# Minibinder mutations against a GIY-YIG domain-containing protein

The target is a GIY-YIG domain-containing protein from Deinococci.

Target sequence: MPLLARWRPLRTLPARRGREALPGVYELADEGKRLIYIGQSTRDAPNRIRQHLESSKCMKEHIRFWRYTYSRIPKAEEASEIEKYRYKHGDLPRFNRIKPTRRDGQSRYLERTTEQ

Starting binder: DEALEAIKALLDAESEEEMDALAASIESPEELQRILEIFQELGENNDTDDFSDDELDRLSDAKNLVGYYYYVKFQ

Co-folded model of the target and the binder:
């Protein structure tokens, strides 16, 4: 499910911390306003979006819009948003595919962003 | 329900300054948390496409102001 918030152009993303530096759930969209990523931060959601713009090699070239809402429980709300998206669209958002980034022997990893 | 009355007042605010003042005036962390829970349920039970841009702005502004005051006062 999309957040109950309007898509905002990437240029409106605050460059510095302000009152919006809060925990929450955010969504990113491409130029056609198609949702491409759902994420969360337990500390500063706009900053997490800035990090994607700095470090993501593929996704950053597609990001054109953002939106965000505060959440007291951002991990749970992120999982809920991903599940609603999957229910409505039949698949995860384009860039929410999970690949294990750990190389050591972690026998389980949290799959809530990909679970059905 | 005090939380529902607070939400109605926030959404009916005539200006950003009025909405901010209303959110700032809520002293109870339990009331702020209940308001956030109602906004969460609203988001879970509705589609963004069912709202105008103006309605989305009011909803997100209200939720984020309540979230801001909850966070800075009690987190």
């Amino acid at each position: 499910m999309p957040l109950l918030a309007r898509w905002r152009p990437l240029r409106t993303l605050p460059a510095r911390r302000g009152r919006e530096a809060l925990p929450g759930v955010y969504e990113l969209a491409d130029e056609g306003k198609r949702l491409i990523y759902i994420g969360q931060s337990t500390r500063d959601a706009p900053n997490r979006i800035r990090q994607h713009l700095e470090s993501s090699k593929c996704m950053k070239e597609h990001i054109r819009f953002w939106r965000y809402t505060y959440s007291r429980i951002p991990k749970a709300e992120e999982a809920s948003e991903i599940e609603k998206y999957r229910y409505k669209h039949g698949d995860l958002p384009r860039f929410n595919r999970i690949k294990p980034t750990r190389r050591d022997g972690q026998s389980r990893y949290l799959e809530r962003t990909t679970e059905q | 329900d005090e939380a529902l009355e607070a939400i109605k007042a926030l959404l009916d605010a005539e200006s950003e300054e009025e909405m901010d003042a209303l959110a700032a005036s809520i002293e109870s962390p339990e009331e702020l948390q209940r308001i956030l829970e109602i906004f969460q349920e609203l988001g879970e039970n509705n589609d963004t496409d069912d709202f105008s841009d103006d309605e989305l702005d009011r909803l997100s502004d209200a939720k984020n102001l309540v979230g801001y005051y909850y966070y800075v006062k009690f987190q």

All structures and outcomes here are computational predictions, not laboratory measurements.

## F51M and L56Q

Problem: Binder loop residue F51 rests on target L4, and L56 in helix 4 on target L4, A5 and R6. What do methionine and glutamine do here?

Solution: The calculation strongly disfavors the variant and finds no reliable pose. Polar glutamine may suit this hydrophobic patch poorly, though neither mutation is isolated.

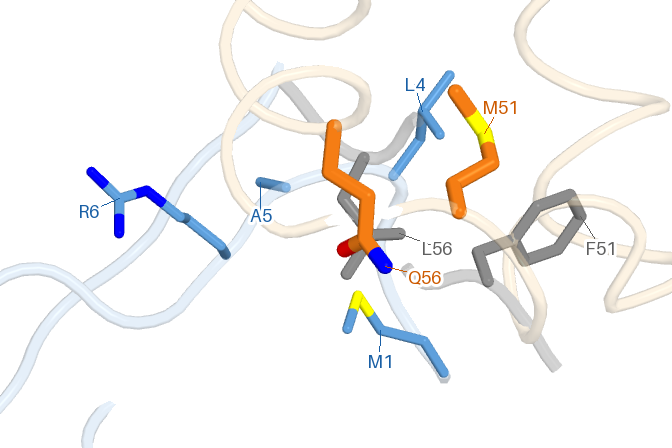
L56Q and F51M near target L4, A5 and R6, with old side chains gray, new ones orange and target residues blue. In every panel, a dashed line is a polar contact in that particular model; some don't hold up in repeat predictions, and the text doesn't count them.

## Q40D and L65G

Problem: Binder Q40 in helix 3 lies against target E77, while L65 grazes target R19. How do aspartate and glycine fare?

Solution: The pair is favored and becomes the parent, the design that later variants build on. D40 forms a salt bridge with target R72, perhaps outweighing repulsion from E77 and contacts lost elsewhere. G65 stays peripheral, but could also contribute.

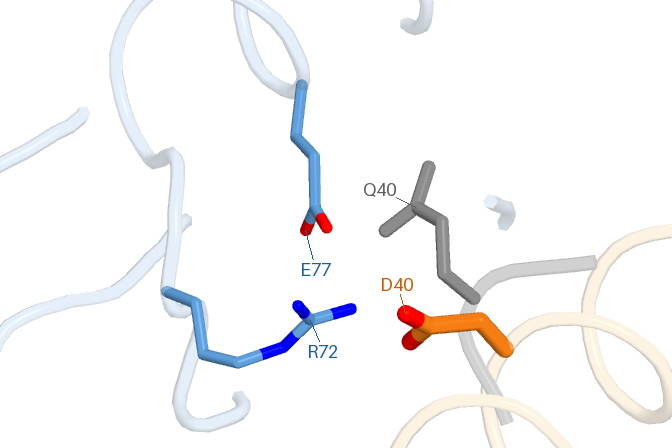
Q40D beside target R72 and E77.

## G43Y and D57E

Problem: Binder G43 in helix 3 skims target M1, P2 and L4, and D57 pairs with target R6. What follows from enlarging both?

Solution: This variant is heavily disfavored, with no dependable pose. Glutamate keeps the charge, so crowding by tyrosine is the likelier cause.

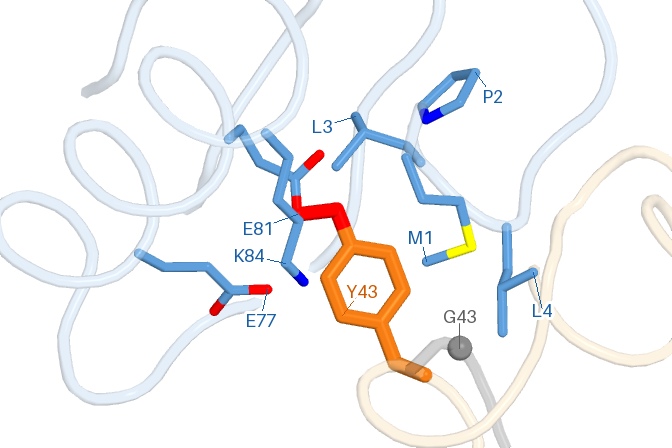
G43Y near target M1, P2, L4 and K84.

## E44A and G67K

Problem: Binder E44 touches target M1 and pairs with K84, near E81. Binder G67 brushes target Y70. What do alanine and lysine change?

Solution: The calculation strongly disfavors them and cannot confidently place the binder. Alanine cannot form the salt bridge, and lysine may not fit where glycine sits.

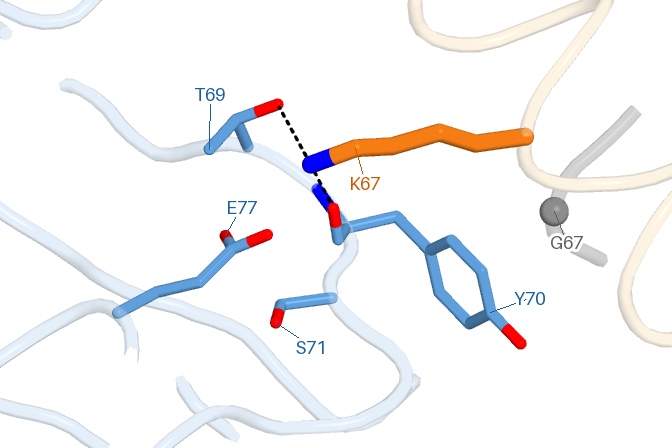
G67K near target T69, Y70 and E77.

## L59F

Problem: Binder L59 in helix 4 only just reaches target L4. What does an aromatic ring do?

Solution: It is disfavored. F59 packs against target L4, but the bridge from binder D40 to target R72 disappears. The ring may be too bulky, subtly shifting the helices.

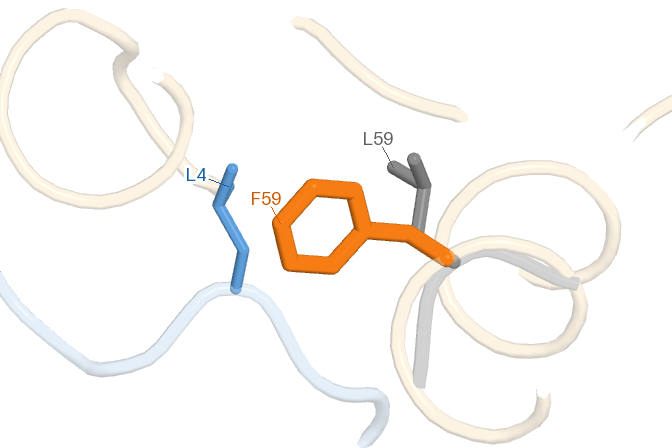
L59F beside target L4.

## E44H and L56H

Problem: Binder E44 pairs with target K84, and L56 covers target L4, A5 and R6. Can histidine serve at both?

Solution: The variant is sharply disfavored and yields no trustworthy pose. Losing the negative charge, the aliphatic packing or both could be responsible.

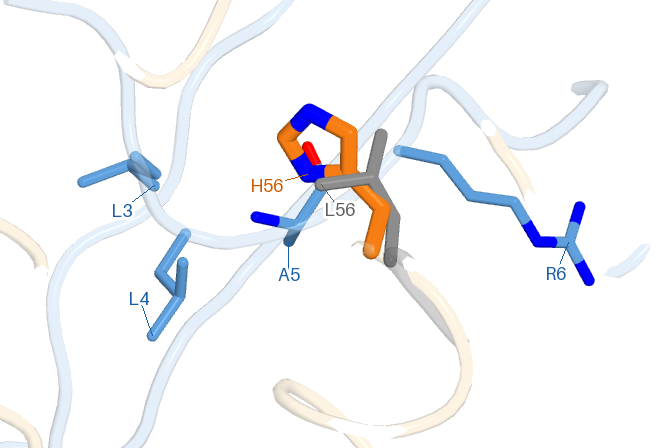
L56H near target L4, A5 and R6.

## G43A

Problem: Binder G43 makes glancing contact with target M1, P2 and L4. What does a methyl group change?

Solution: The calculation is essentially indifferent, so glycine stays. A43 packs on all three, while binder D40 loses its bridge to target R72. A small side chain apparently fits without net benefit.

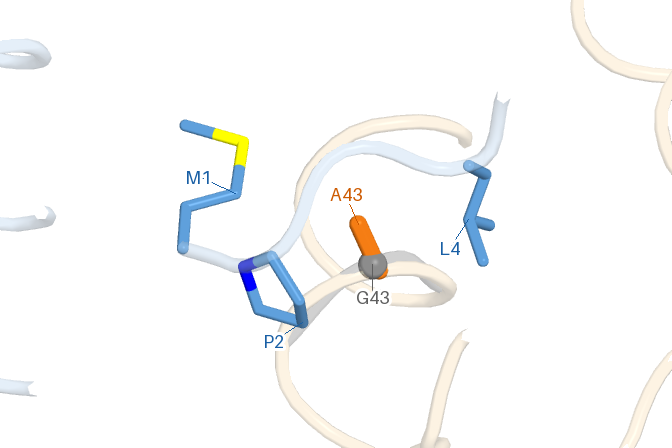
G43A beside target M1, P2 and L4.

## D20E and E37F

Problem: Binder D20 in helix 2 pairs with target R19, and E37 in helix 3 grazes target R72. How do glutamate and phenylalanine compare?

Solution: They are disfavored. E20 keeps the salt bridge, but F37 finds no steady partner and binder L36 loses target R72. Removing an acid near that arginine may be the cost.

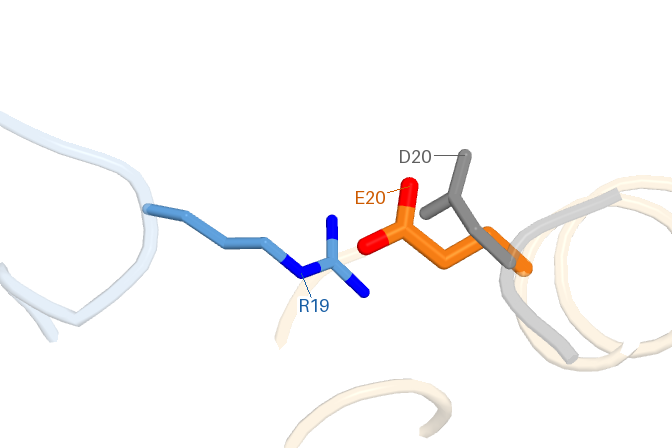
D20E beside target R19.

## T48P

Problem: Binder loop residue T48 hydrogen-bonds to the backbone of target L3. What happens with proline?

Solution: The calculation favors it, making this the new parent. P48 packs against target P2, L3, L4 and R67, and binder N46 reaches target L4. Binder E37 replaces D40 in bridging to target R72. Proline probably stiffens the loop while offering a nonpolar surface to the target's N-terminus.

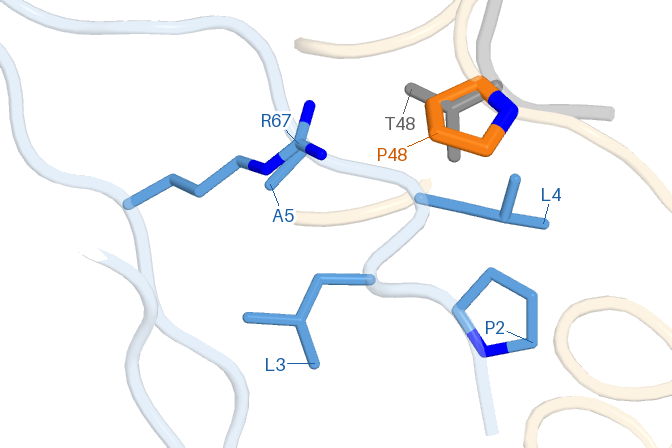
T48P among target P2, L3, L4 and R67.

## D20Q and Y68M

Problem: Binder D20 pairs with target R19, and binder Y68 in helix 4 lies across target R19 and L22. What do glutamine and methionine bring?

Solution: This pair is strongly disfavored. Q20 makes no lasting contact, and M68 keeps only target L22. Target R19 thus loses both an opposite charge and an aromatic partner, a plausible explanation.

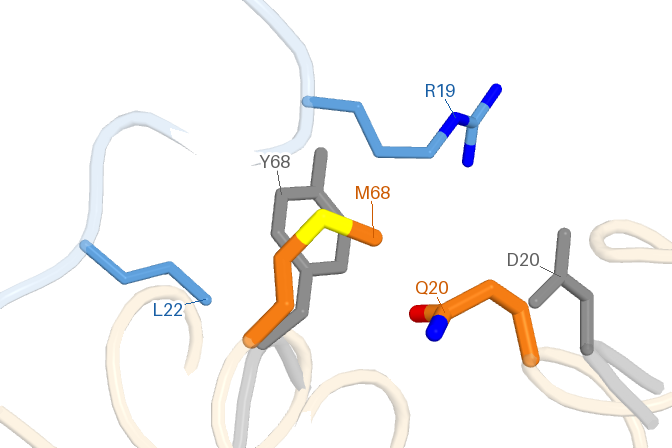
Y68M and D20Q near target R19 and L22.

## N46F and N64K

Problem: Binder N46 rests on target L4, and N64 in helix 4 hydrogen-bonds to the backbone of target Y70. How do phenylalanine and lysine perform?

Solution: The calculation disfavors them by a wide margin. F46 packs on target L3 and L4. K64 touches target Y68 and pairs with target E20, but nears positive R8 and gives up the backbone bond, which may matter more than the gains.

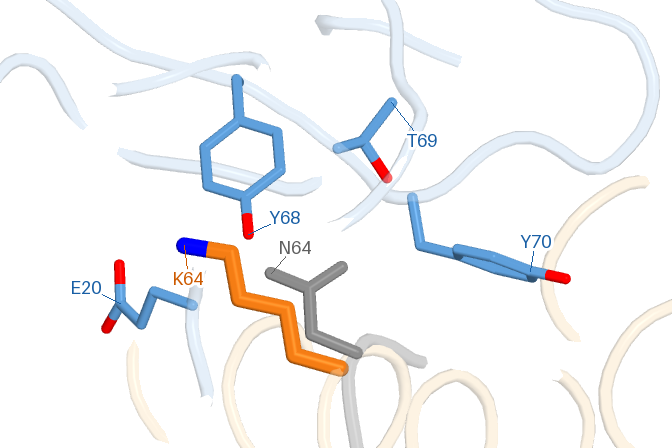
N64K near target E20, Y68 and Y70.

## F51D and Y71R

Problem: Binder F51 contacts target L4, and Y71 in helix 4 nestles against target L22, P23 and Y70. What if both become charged?

Solution: The variant is heavily disfavored, and its pose is uncertain. Charges probably substitute poorly for rings on these largely nonpolar surfaces.

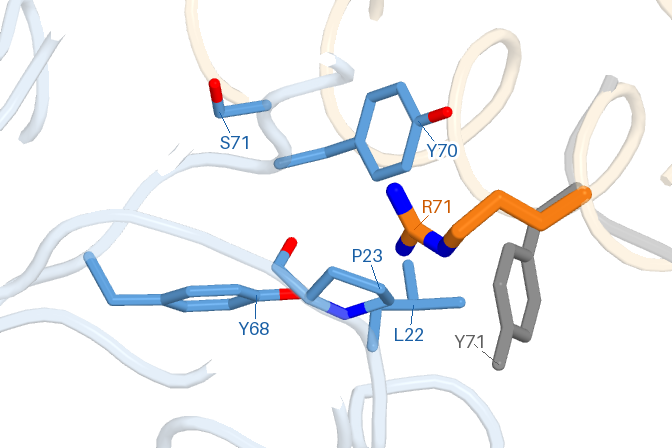
Y71R, laid onto the parent's pose, near target L22, P23 and Y70.

## F39W and P48K

Problem: Binder F39 in helix 3 brushes target M1, and P48 packs on target P2, L3, L4 and R67. What do tryptophan and lysine do?

Solution: They are strongly disfavored. W39 has no stable target contact, while K48 touches target M1 and R67 but leaves P2, L3 and L4. Lost packing and repulsion from R67 likely contribute.

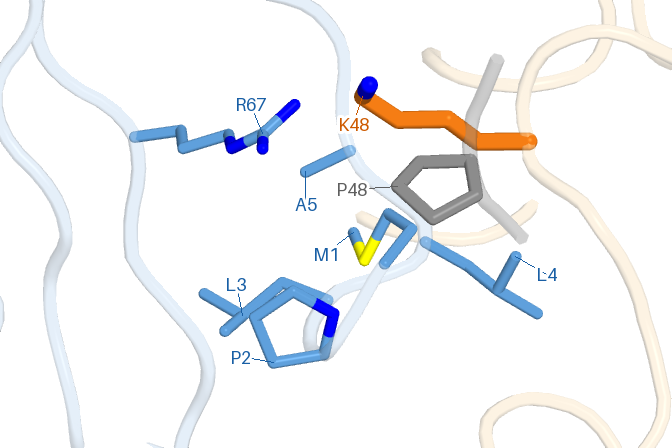
P48K near target M1, L4 and R67.

## F51M and L56I

Problem: Binder F51 and L56 both contact target L4, with L56 also covering A5 and R6. How do other hydrophobic residues fare?

Solution: The calculation strongly disfavors the pair. M51 still touches target L4, but I56 retains only A5 and R6, and neighboring contacts fall away. Shape seems to matter alongside hydrophobicity.

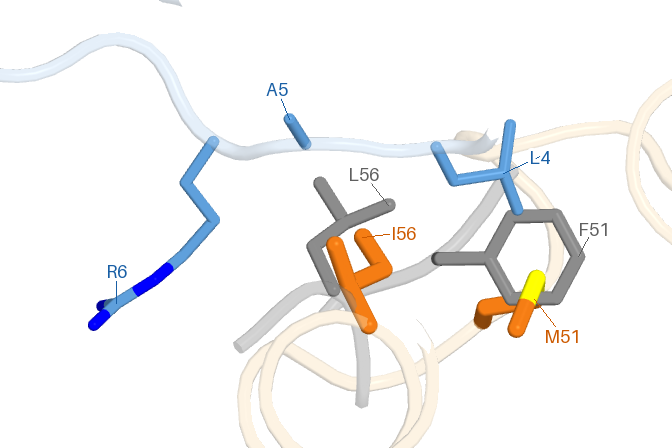
L56I and F51M beside target L4, A5 and R6.

## G43T and D53V

Problem: Binder G43 skims target M1, P2, L4 and K84, and D53 in helix 4 lies against target R6. What do β-branched residues change?

Solution: The variant is disfavored. T43 packs on target L4, and V53 still meets R6. Both residues are modest helix formers, and valine removes an acid beside an arginine, so either could be responsible.

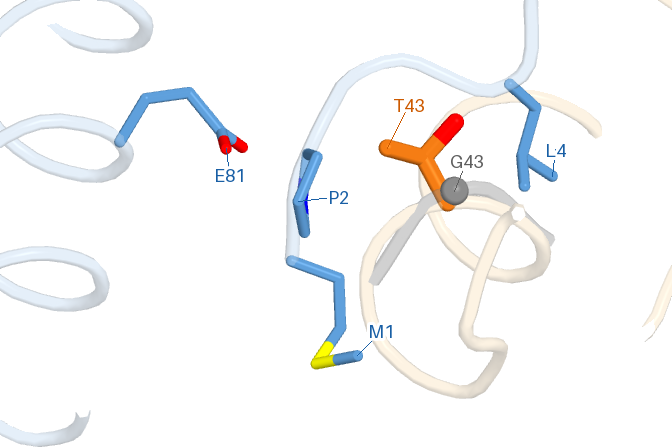
G43T near target M1, P2, L4 and E81.

## Q33E and L59I

Problem: Binder Q33 in helix 3 rests on target R72, and L59 grazes target L4. How do glutamate and isoleucine compare?

Solution: Favored by the calculation, this variant becomes the parent. I59 packs on target L4, and binder K63 gains a hydrogen bond to target T69. E33 hardly touches target R72, though its charge may help at a distance. Isoleucine may fit better than phenylalanine does, but the credit cannot be divided.

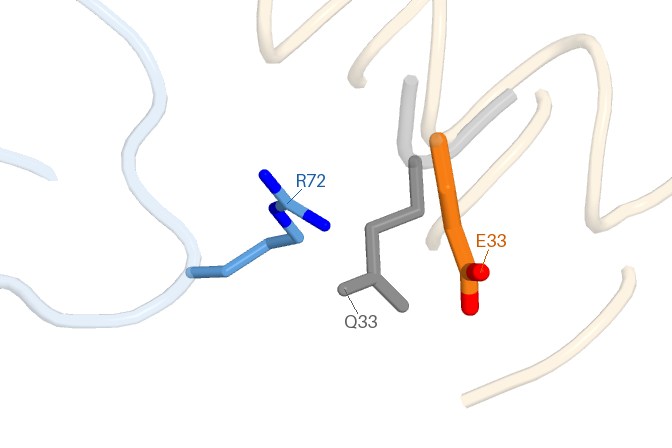
Q33E near target R72.

## G65L and F74Y

Problem: In helix 4, binder G65 brushes target R19, and F74 has no steady target contact. What do leucine and tyrosine do?

Solution: The calculation shows no real preference, and the parent stays. Both positions remain peripheral, which probably explains the tolerance.

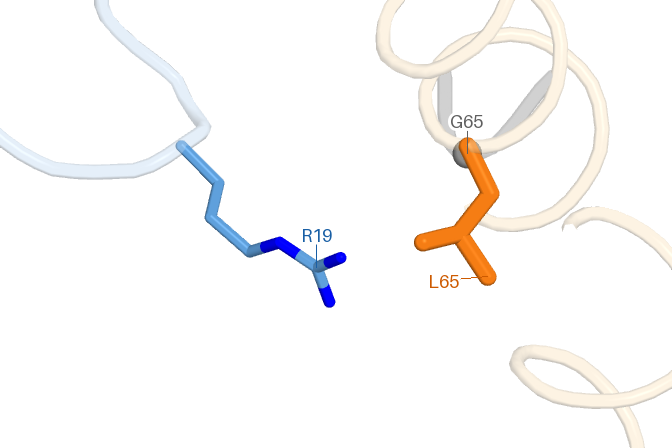
G65L near target R19.

## The design with Q33E, Q40D, T48P, L59I and L65G

The best design carries these five mutations. The calculation strongly favors it over the start and models its interface confidently.

Final binder: DEALEAIKALLDAESEEEMDALAASIESPEELERILEIFDELGENNDPDDFSDDELDRISDAKNGVGYYYYVKFQ

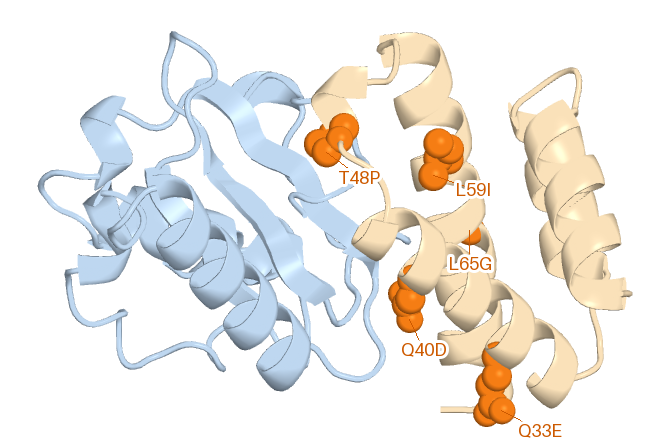
The final complex, with the target pale blue, the binder pale orange and side chains that differ from the start as orange spheres.

## What this target wants from a binder

The predictions favor closely fitted nonpolar side chains around the target's N-terminus, especially L4: binder L42, P48, F51, L56 and I59. Proline at 48 has the clearest support, because it is tested alone. Binder position 43 appears to suit glycine or alanine.

Along helix 4, the predictions favor keeping binder N64 for its bond to the backbone of target Y70, and the rings of binder Y68 and Y71 against target R19, L22 and P23. Acids suit the target's basic residues: binder D20 faces target R19, E44 faces K84, D53 and D57 face R6, and positions 33, 37 and 40 lie near R72. This evidence comes from paired mutations, so individual roles are inferred.

The predictions argue against polar or charged replacements at binder 51, 56 and 71, lysine at 48 or 64, and bulk at 43, 59 or 67. An added contact is not enough on its own, since several disfavored variants gain one.